Mutating a nanobody against a PRC-barrel domain protein

A tryptophan on one strand of the target marked the binding site, together with a phenylalanine on a nearby loop and a stretch rich in glycine and alanine. The target was a PRC-barrel domain-containing protein from a Solirubrobacterales bacterium, possibly just one domain of it, and the binder was a nanobody. Every structure here was modeled, and every verdict on binding is a prediction drawn from the modeled interface, not a measurement.

Target sequence: MAAARTTQRLYGATKPGVAEARSWIGSRVTDSFGSGLGRLEDVWVDAEKGEPSWLLLREGRFGNGRHRLAPFEGATAGGGQVWLPFERDKVRSSPEIGSNEILTQALGDRLRKHYGVS

Starting nanobody: QVQLQESGGGLVQTGGSLRLSCKASGRTDNIYAFAWSRQAPGKQREFVASILWISGRTYYSGSVKGRFTVSRDNAKETVYLQMNDLKPEDSAVYYCAALVLEVTGGSPRLVLYWGRGTQVTVSS

Numbering is sequential along each chain and follows no antibody scheme. Each mutant was made from, and compared with, the best design up to that point, called the parent.

L110->N, in CDR3, was strongly disfavored by the calculation. The leucine had rested against target A77, G78 and Q81, and with asparagine the nanobody could not be placed reliably. Such small target residues leave a shallow surface, which probably suits a nonpolar cover better than an amide needing hydrogen-bond partners.

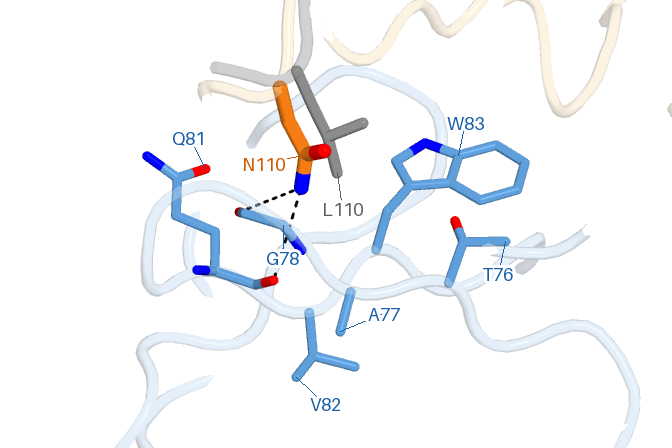
L110->N near target A77, G78 and Q81, with the old side chain gray, the new one orange and target residues blue. Dashes in these pictures mark polar contacts in a single prediction; some don't hold up in repeat predictions, and the text doesn't count them.

S50->E + L112->I, in CDR2 and CDR3, was also strongly disfavored. The serine had grazed target W83 and P85, while the leucine had leaned on target F33. No dependable complex emerged. Burying an acid beside two rings could be costly, but neither mutation was tested alone.

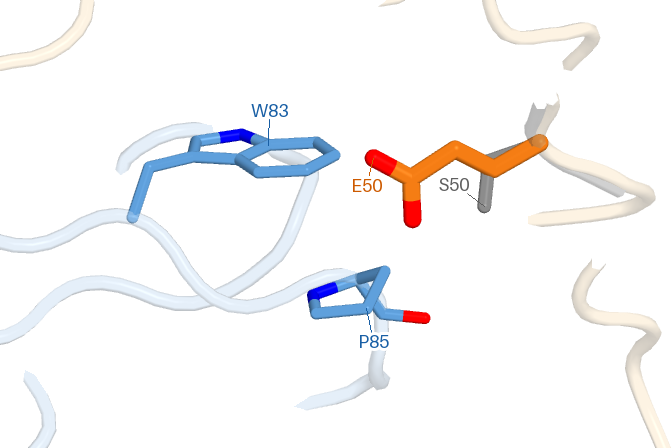
S50->E, overlaid on the parent's pose, beside target W83 and P85.

The calculation disfavored S50->R as well. Serine's light contact with target W83 and P85 gave way to an uncertain binding mode. A long, charged side chain may have found neither room nor a partner there.

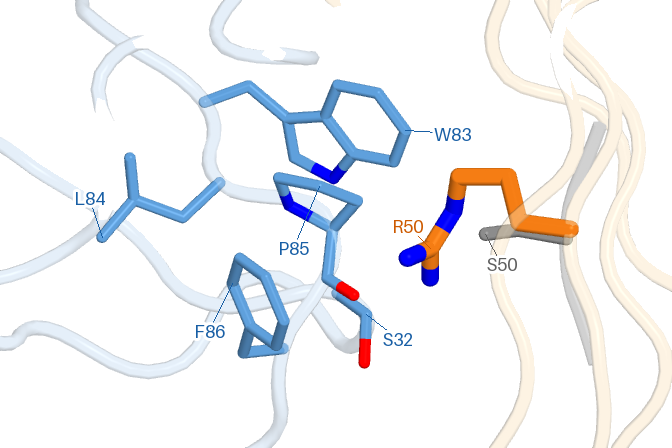
S50->R with target S32, W83, L84, P85 and F86.

L112->W was disfavored. The leucine had shared target F33 with the nanobody's framework residues S37 and W114, and the mutant had no convincing placement. Although aromatic rings often pair well, an indole may have been too bulky for this occupied corner.

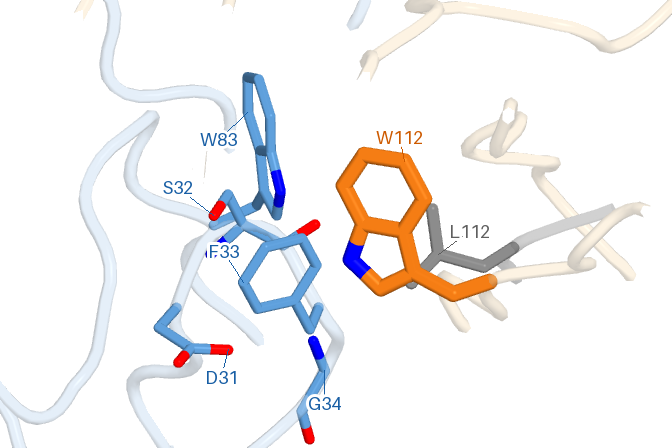
L112->W near target S32, F33 and W83.

S50->P was likewise disfavored, and the model could not say how proline would meet target W83 and P85. Proline removes a backbone hydrogen-bond donor and restricts the chain, so it may have distorted the start of CDR2, where serine fitted easily.

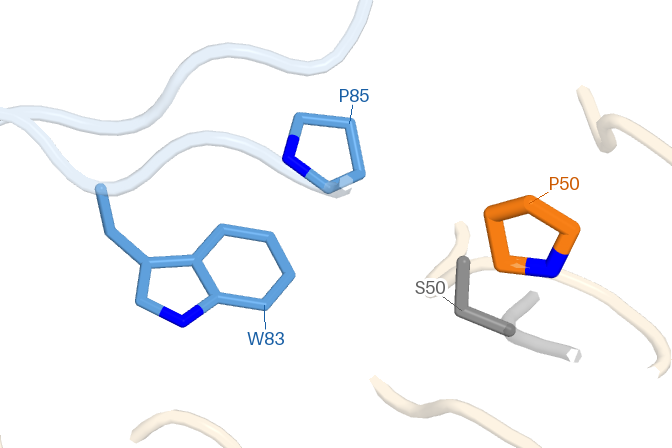
S50->P next to target W83 and P85.

Y32->W + L99->E, spanning CDR1 and CDR3, was heavily disfavored. The tyrosine had lain against target Y11 and T76, and the leucine against target T76 and W83. The mutant gave no trustworthy arrangement. A charge in that nonpolar contact was a plausible cause, though the larger ring could have contributed.

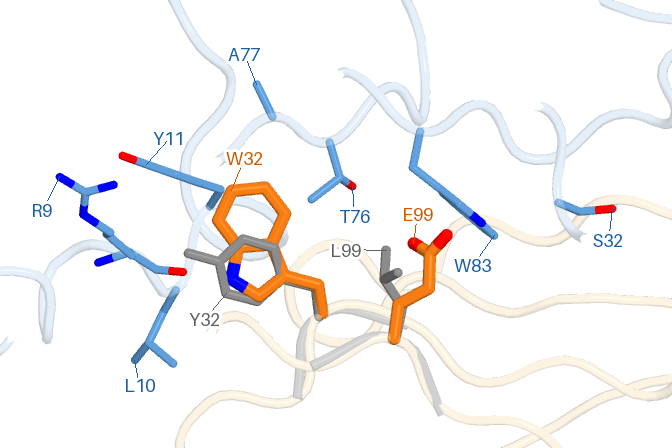
Y32->W + L99->E, overlaid on the parent's pose, with target Y11, T76 and W83.

The CDR2 pair S50->R + R57->H was disfavored by the calculation. It replaced both the serine beside target W83 and the arginine that had formed a salt bridge with target E73, leaving the docking unresolved. Since S50->R had been disfavored alone, this said little about histidine.

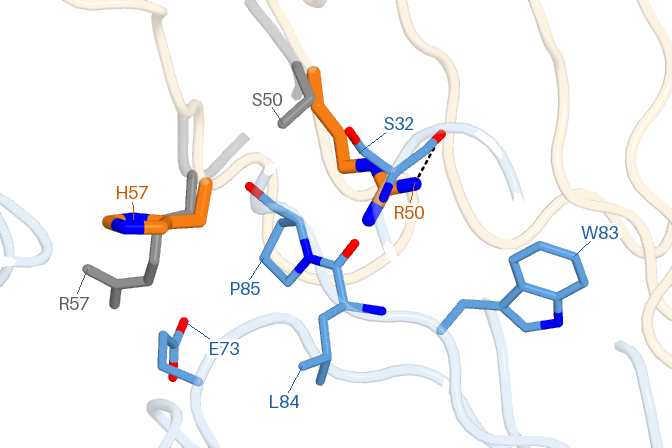
S50->R + R57->H with target E73, W83 and P85.

L99->N was disfavored too. Leucine's packing against target T76 and W83 had no clear counterpart, because the mutant's position was uncertain. Asparagine is close to leucine in size, so this result, with the earlier glutamate mutant, suggested a need for a hydrophobic side chain.

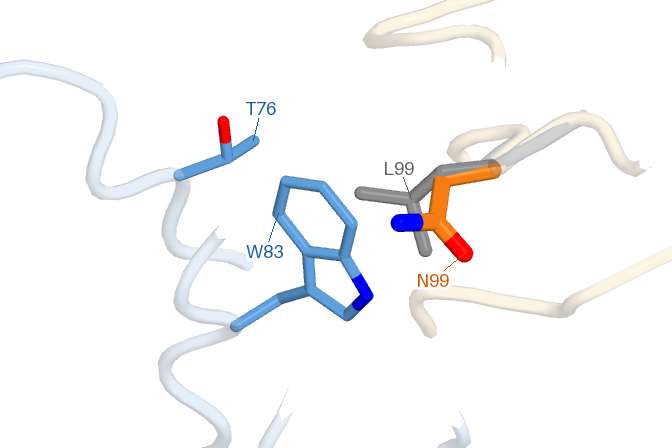
L99->N, overlaid on the parent's pose, beside target T76 and W83.

R57->T was favored by the calculation and became the parent. The salt bridge to target E73 disappeared, threonine only brushed that glutamate, and the nanobody's Y59 lost its contact with it too. These losses do not explain the gain. Possibly an exposed salt bridge had repaid little of the cost of holding a flexible arginine still.

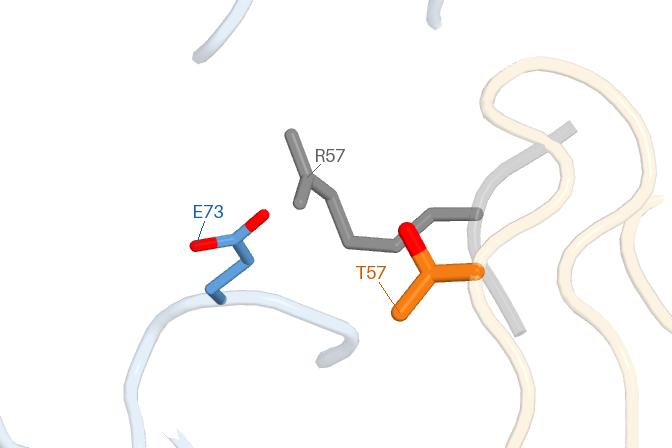
R57->T beside target E73.

On this new parent, L110->G was strongly disfavored. The leucine had covered target T76, A77, G78 and Q81, and without it no reliable complex was found. Glycine offers no side chain to cover that surface and may also have loosened CDR3.

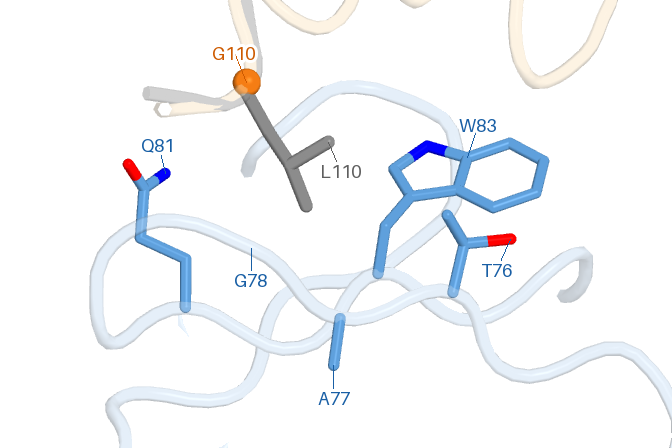
L110->G, overlaid on the parent's pose, with target T76, A77, G78 and Q81.

The calculation was indifferent to N30->I in CDR1, so the parent stayed. Asparagine had just reached target Y11, whereas isoleucine packed against it. An added hydrophobic contact thus did not guarantee better predicted binding.

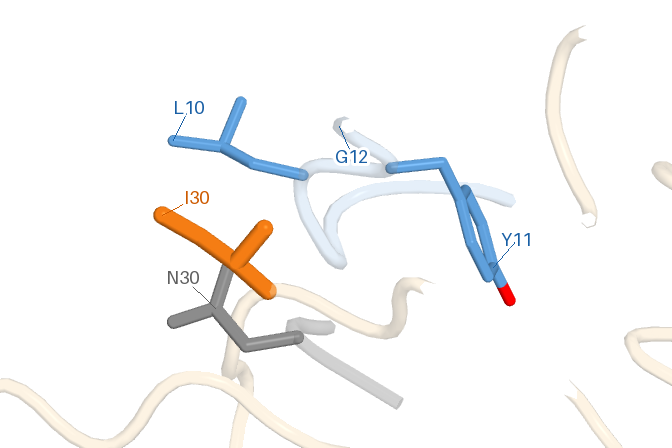
N30->I near target L10, Y11 and G12.

L110->N, now in the parent carrying T57, was again strongly disfavored. Leucine's contacts with target T76 through G78 and Q81 gave way to an unsettled complex. The apparent need for a nonpolar side chain had survived the change in CDR2.

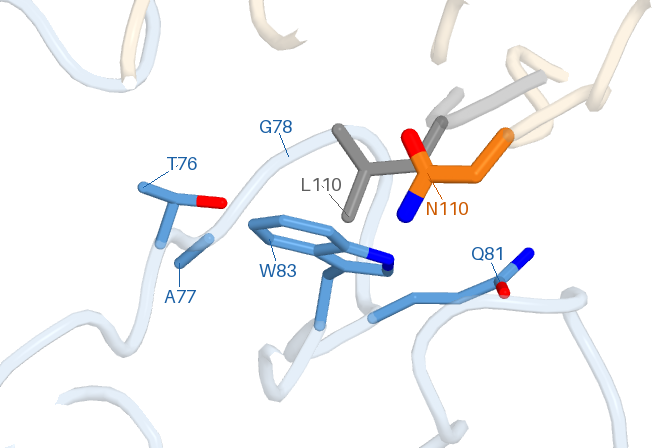
L110->N among target T76, A77, G78, Q81 and W83.

S55->D, in CDR2, was favored and carried forward. Serine had made no consistent contact, while aspartate lightly touched target K15, suggesting an attraction between opposite charges. Elsewhere, the nanobody's F47 gained target P85 but lost F33 and E87, its P108 gained target G79, and its A33 lost target W83. Some of the benefit may therefore have come from a resettling of the interface.

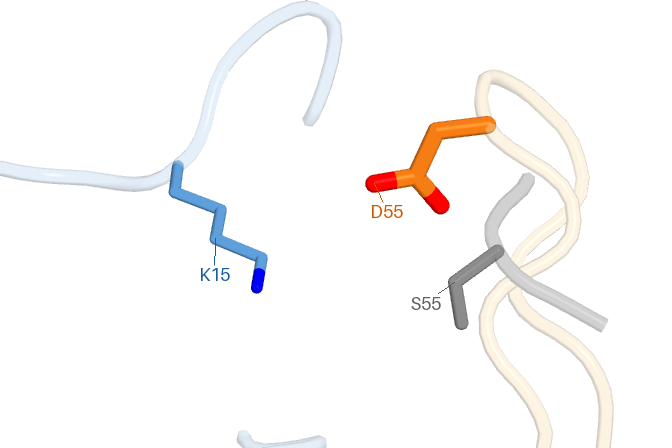
S55->D beside target K15.

L52->Y + L110->F, in CDR2 and CDR3, was disfavored. L52 had skimmed target G74 and T76, and tyrosine pressed on T76. At position 110, phenylalanine kept target A77 and G78 but exchanged Q81 for T76. Two new rings may have crowded the same threonine, though their effects could not be separated.

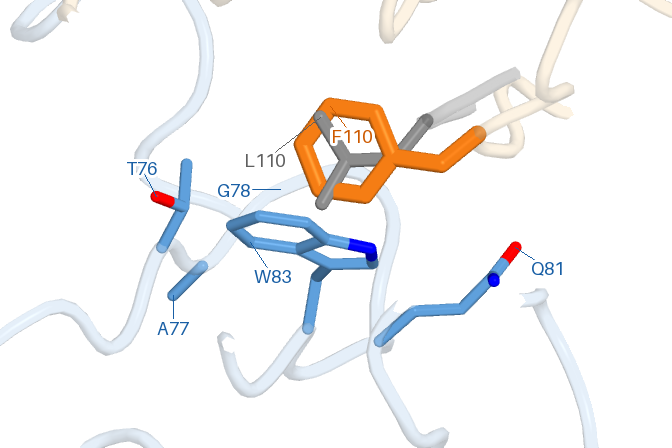
L110->F with target T76, A77, G78 and Q81.

Y59->R + L112->M, in the same two loops, was strongly favored by the calculation, and both mutations entered the parent. By this stage the tyrosine had lain against target P85, F86 and V117 and hydrogen-bonded to the backbone of target Y115. Arginine kept the P85 and F86 packing and bonded to the P85 backbone instead. Methionine retained leucine's contact with target F33 and also reached W83.

Around them, the nanobody's Y32 gained target A77, its F47 recovered target F33 and E87, and its L99 lost target T76. Arginine can pack with its stem while donating a hydrogen bond, and flexible methionine can fit between rings. Either or both could have produced the gain.

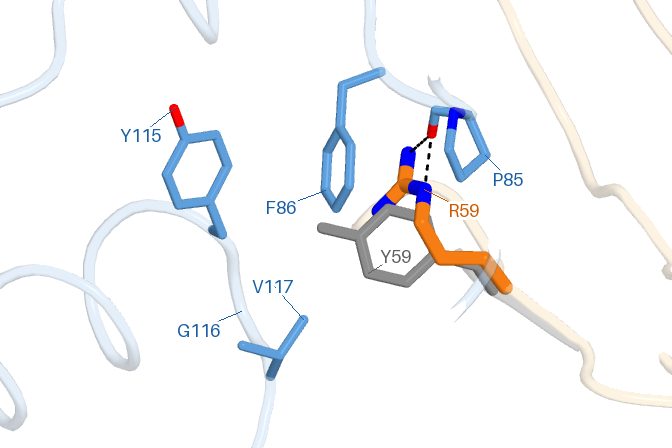
Y59->R with target P85, F86, Y115 and V117.

A35->Y, in CDR1, was strongly disfavored. Alanine had sat just within reach of target W83, and the tyrosine mutant could not be docked with confidence. The small residue probably left space that the target's tryptophan needed.

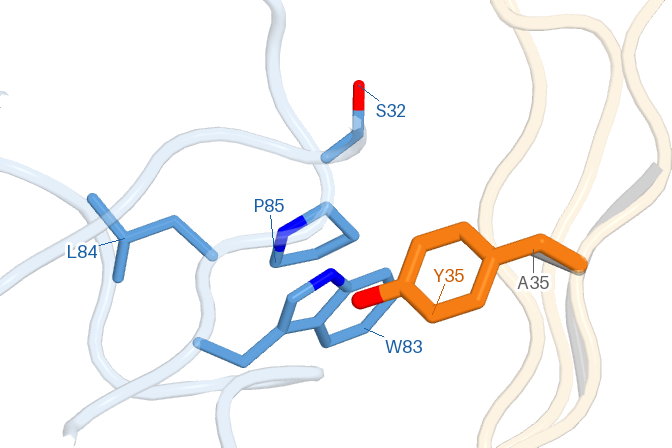
A35->Y, overlaid on the parent's pose, near target S32, W83 and P85.

The calculation strongly disfavored T57->D + M112->V, and the nanobody adopted a different pose. Threonine had by now packed against target E73, whereas aspartate only grazed target G12 and A13. Valine held target F33 but lacked methionine's contact with W83. Repulsion from E73 and the shorter reach of valine were both plausible causes.

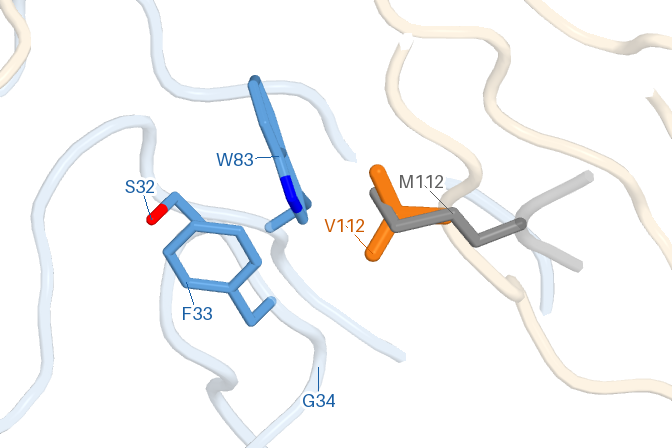
M112->V near target F33 and W83.

I54->V, in CDR2, was neither favored nor disfavored and was not kept. Isoleucine's packing on target A13 was replaced by backbone-to-backbone hydrogen bonding with target G12 and A13, while the nanobody's F47 lost target F33. The gains and losses may have roughly canceled.

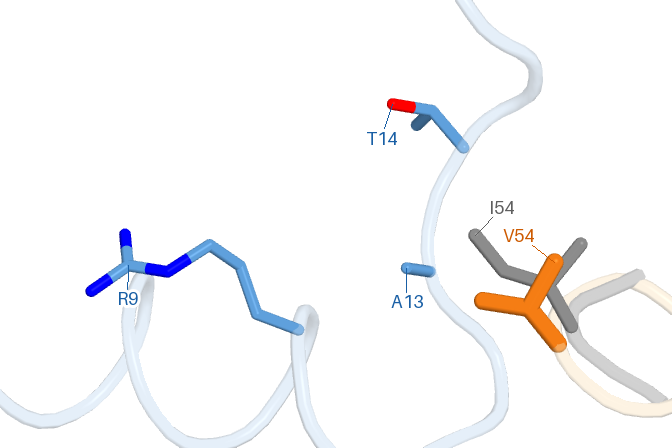
I54->V with target R9, A13 and T14.

The best design overall carried S55->D + R57->T + Y59->R + L112->M. It was strongly favored over the starting nanobody, and its interface was predicted with confidence.

Final nanobody: QVQLQESGGGLVQTGGSLRLSCKASGRTDNIYAFAWSRQAPGKQREFVASILWIDGTTRYSGSVKGRFTVSRDNAKETVYLQMNDLKPEDSAVYYCAALVLEVTGGSPRLVMYWGRGTQVTVSS

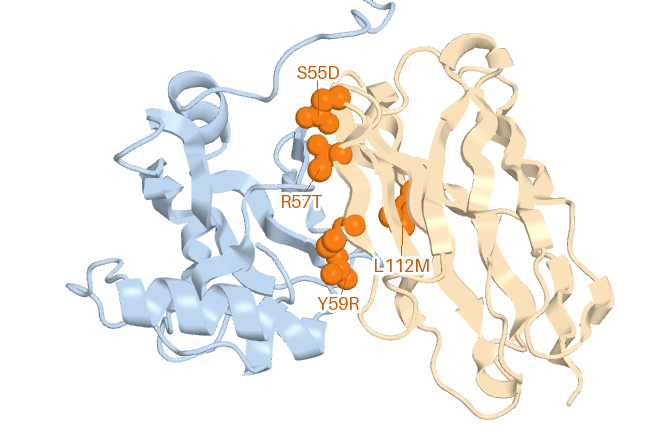
The final complex, with the target pale blue, the nanobody pale orange and the side chains that differ from the start as orange spheres.

The predictions favored a binder that surrounded target F33 and W83 without crowding them. In the final model, framework residues S37, R45, F47 and W114 gathered around F33, while S50 and L99 met W83 and a flexible M112 spanned both rings. Leucine was the preferred residue at position 99 and especially at 110, over target A77, G78 and Q81. Positions 35 and 50 did best with their original small side chains.

Around that core, the favored design paired aspartate 55 with target K15 and a short, neutral threonine 57 with target E73. Its R59, F47 and K65 hydrogen-bonded to target P85, E87 and G116, respectively, although R59 and M112 were favored only as a pair. The predictions argued against polar residues at 99 or 110, glycine at 110, charge or proline at 50, and large rings at 35 or 112. Less certainly, because they appeared only in double mutants, an acid at 57, beta-branched residues at 112 and aromatics at both 52 and 110 were also choices to avoid.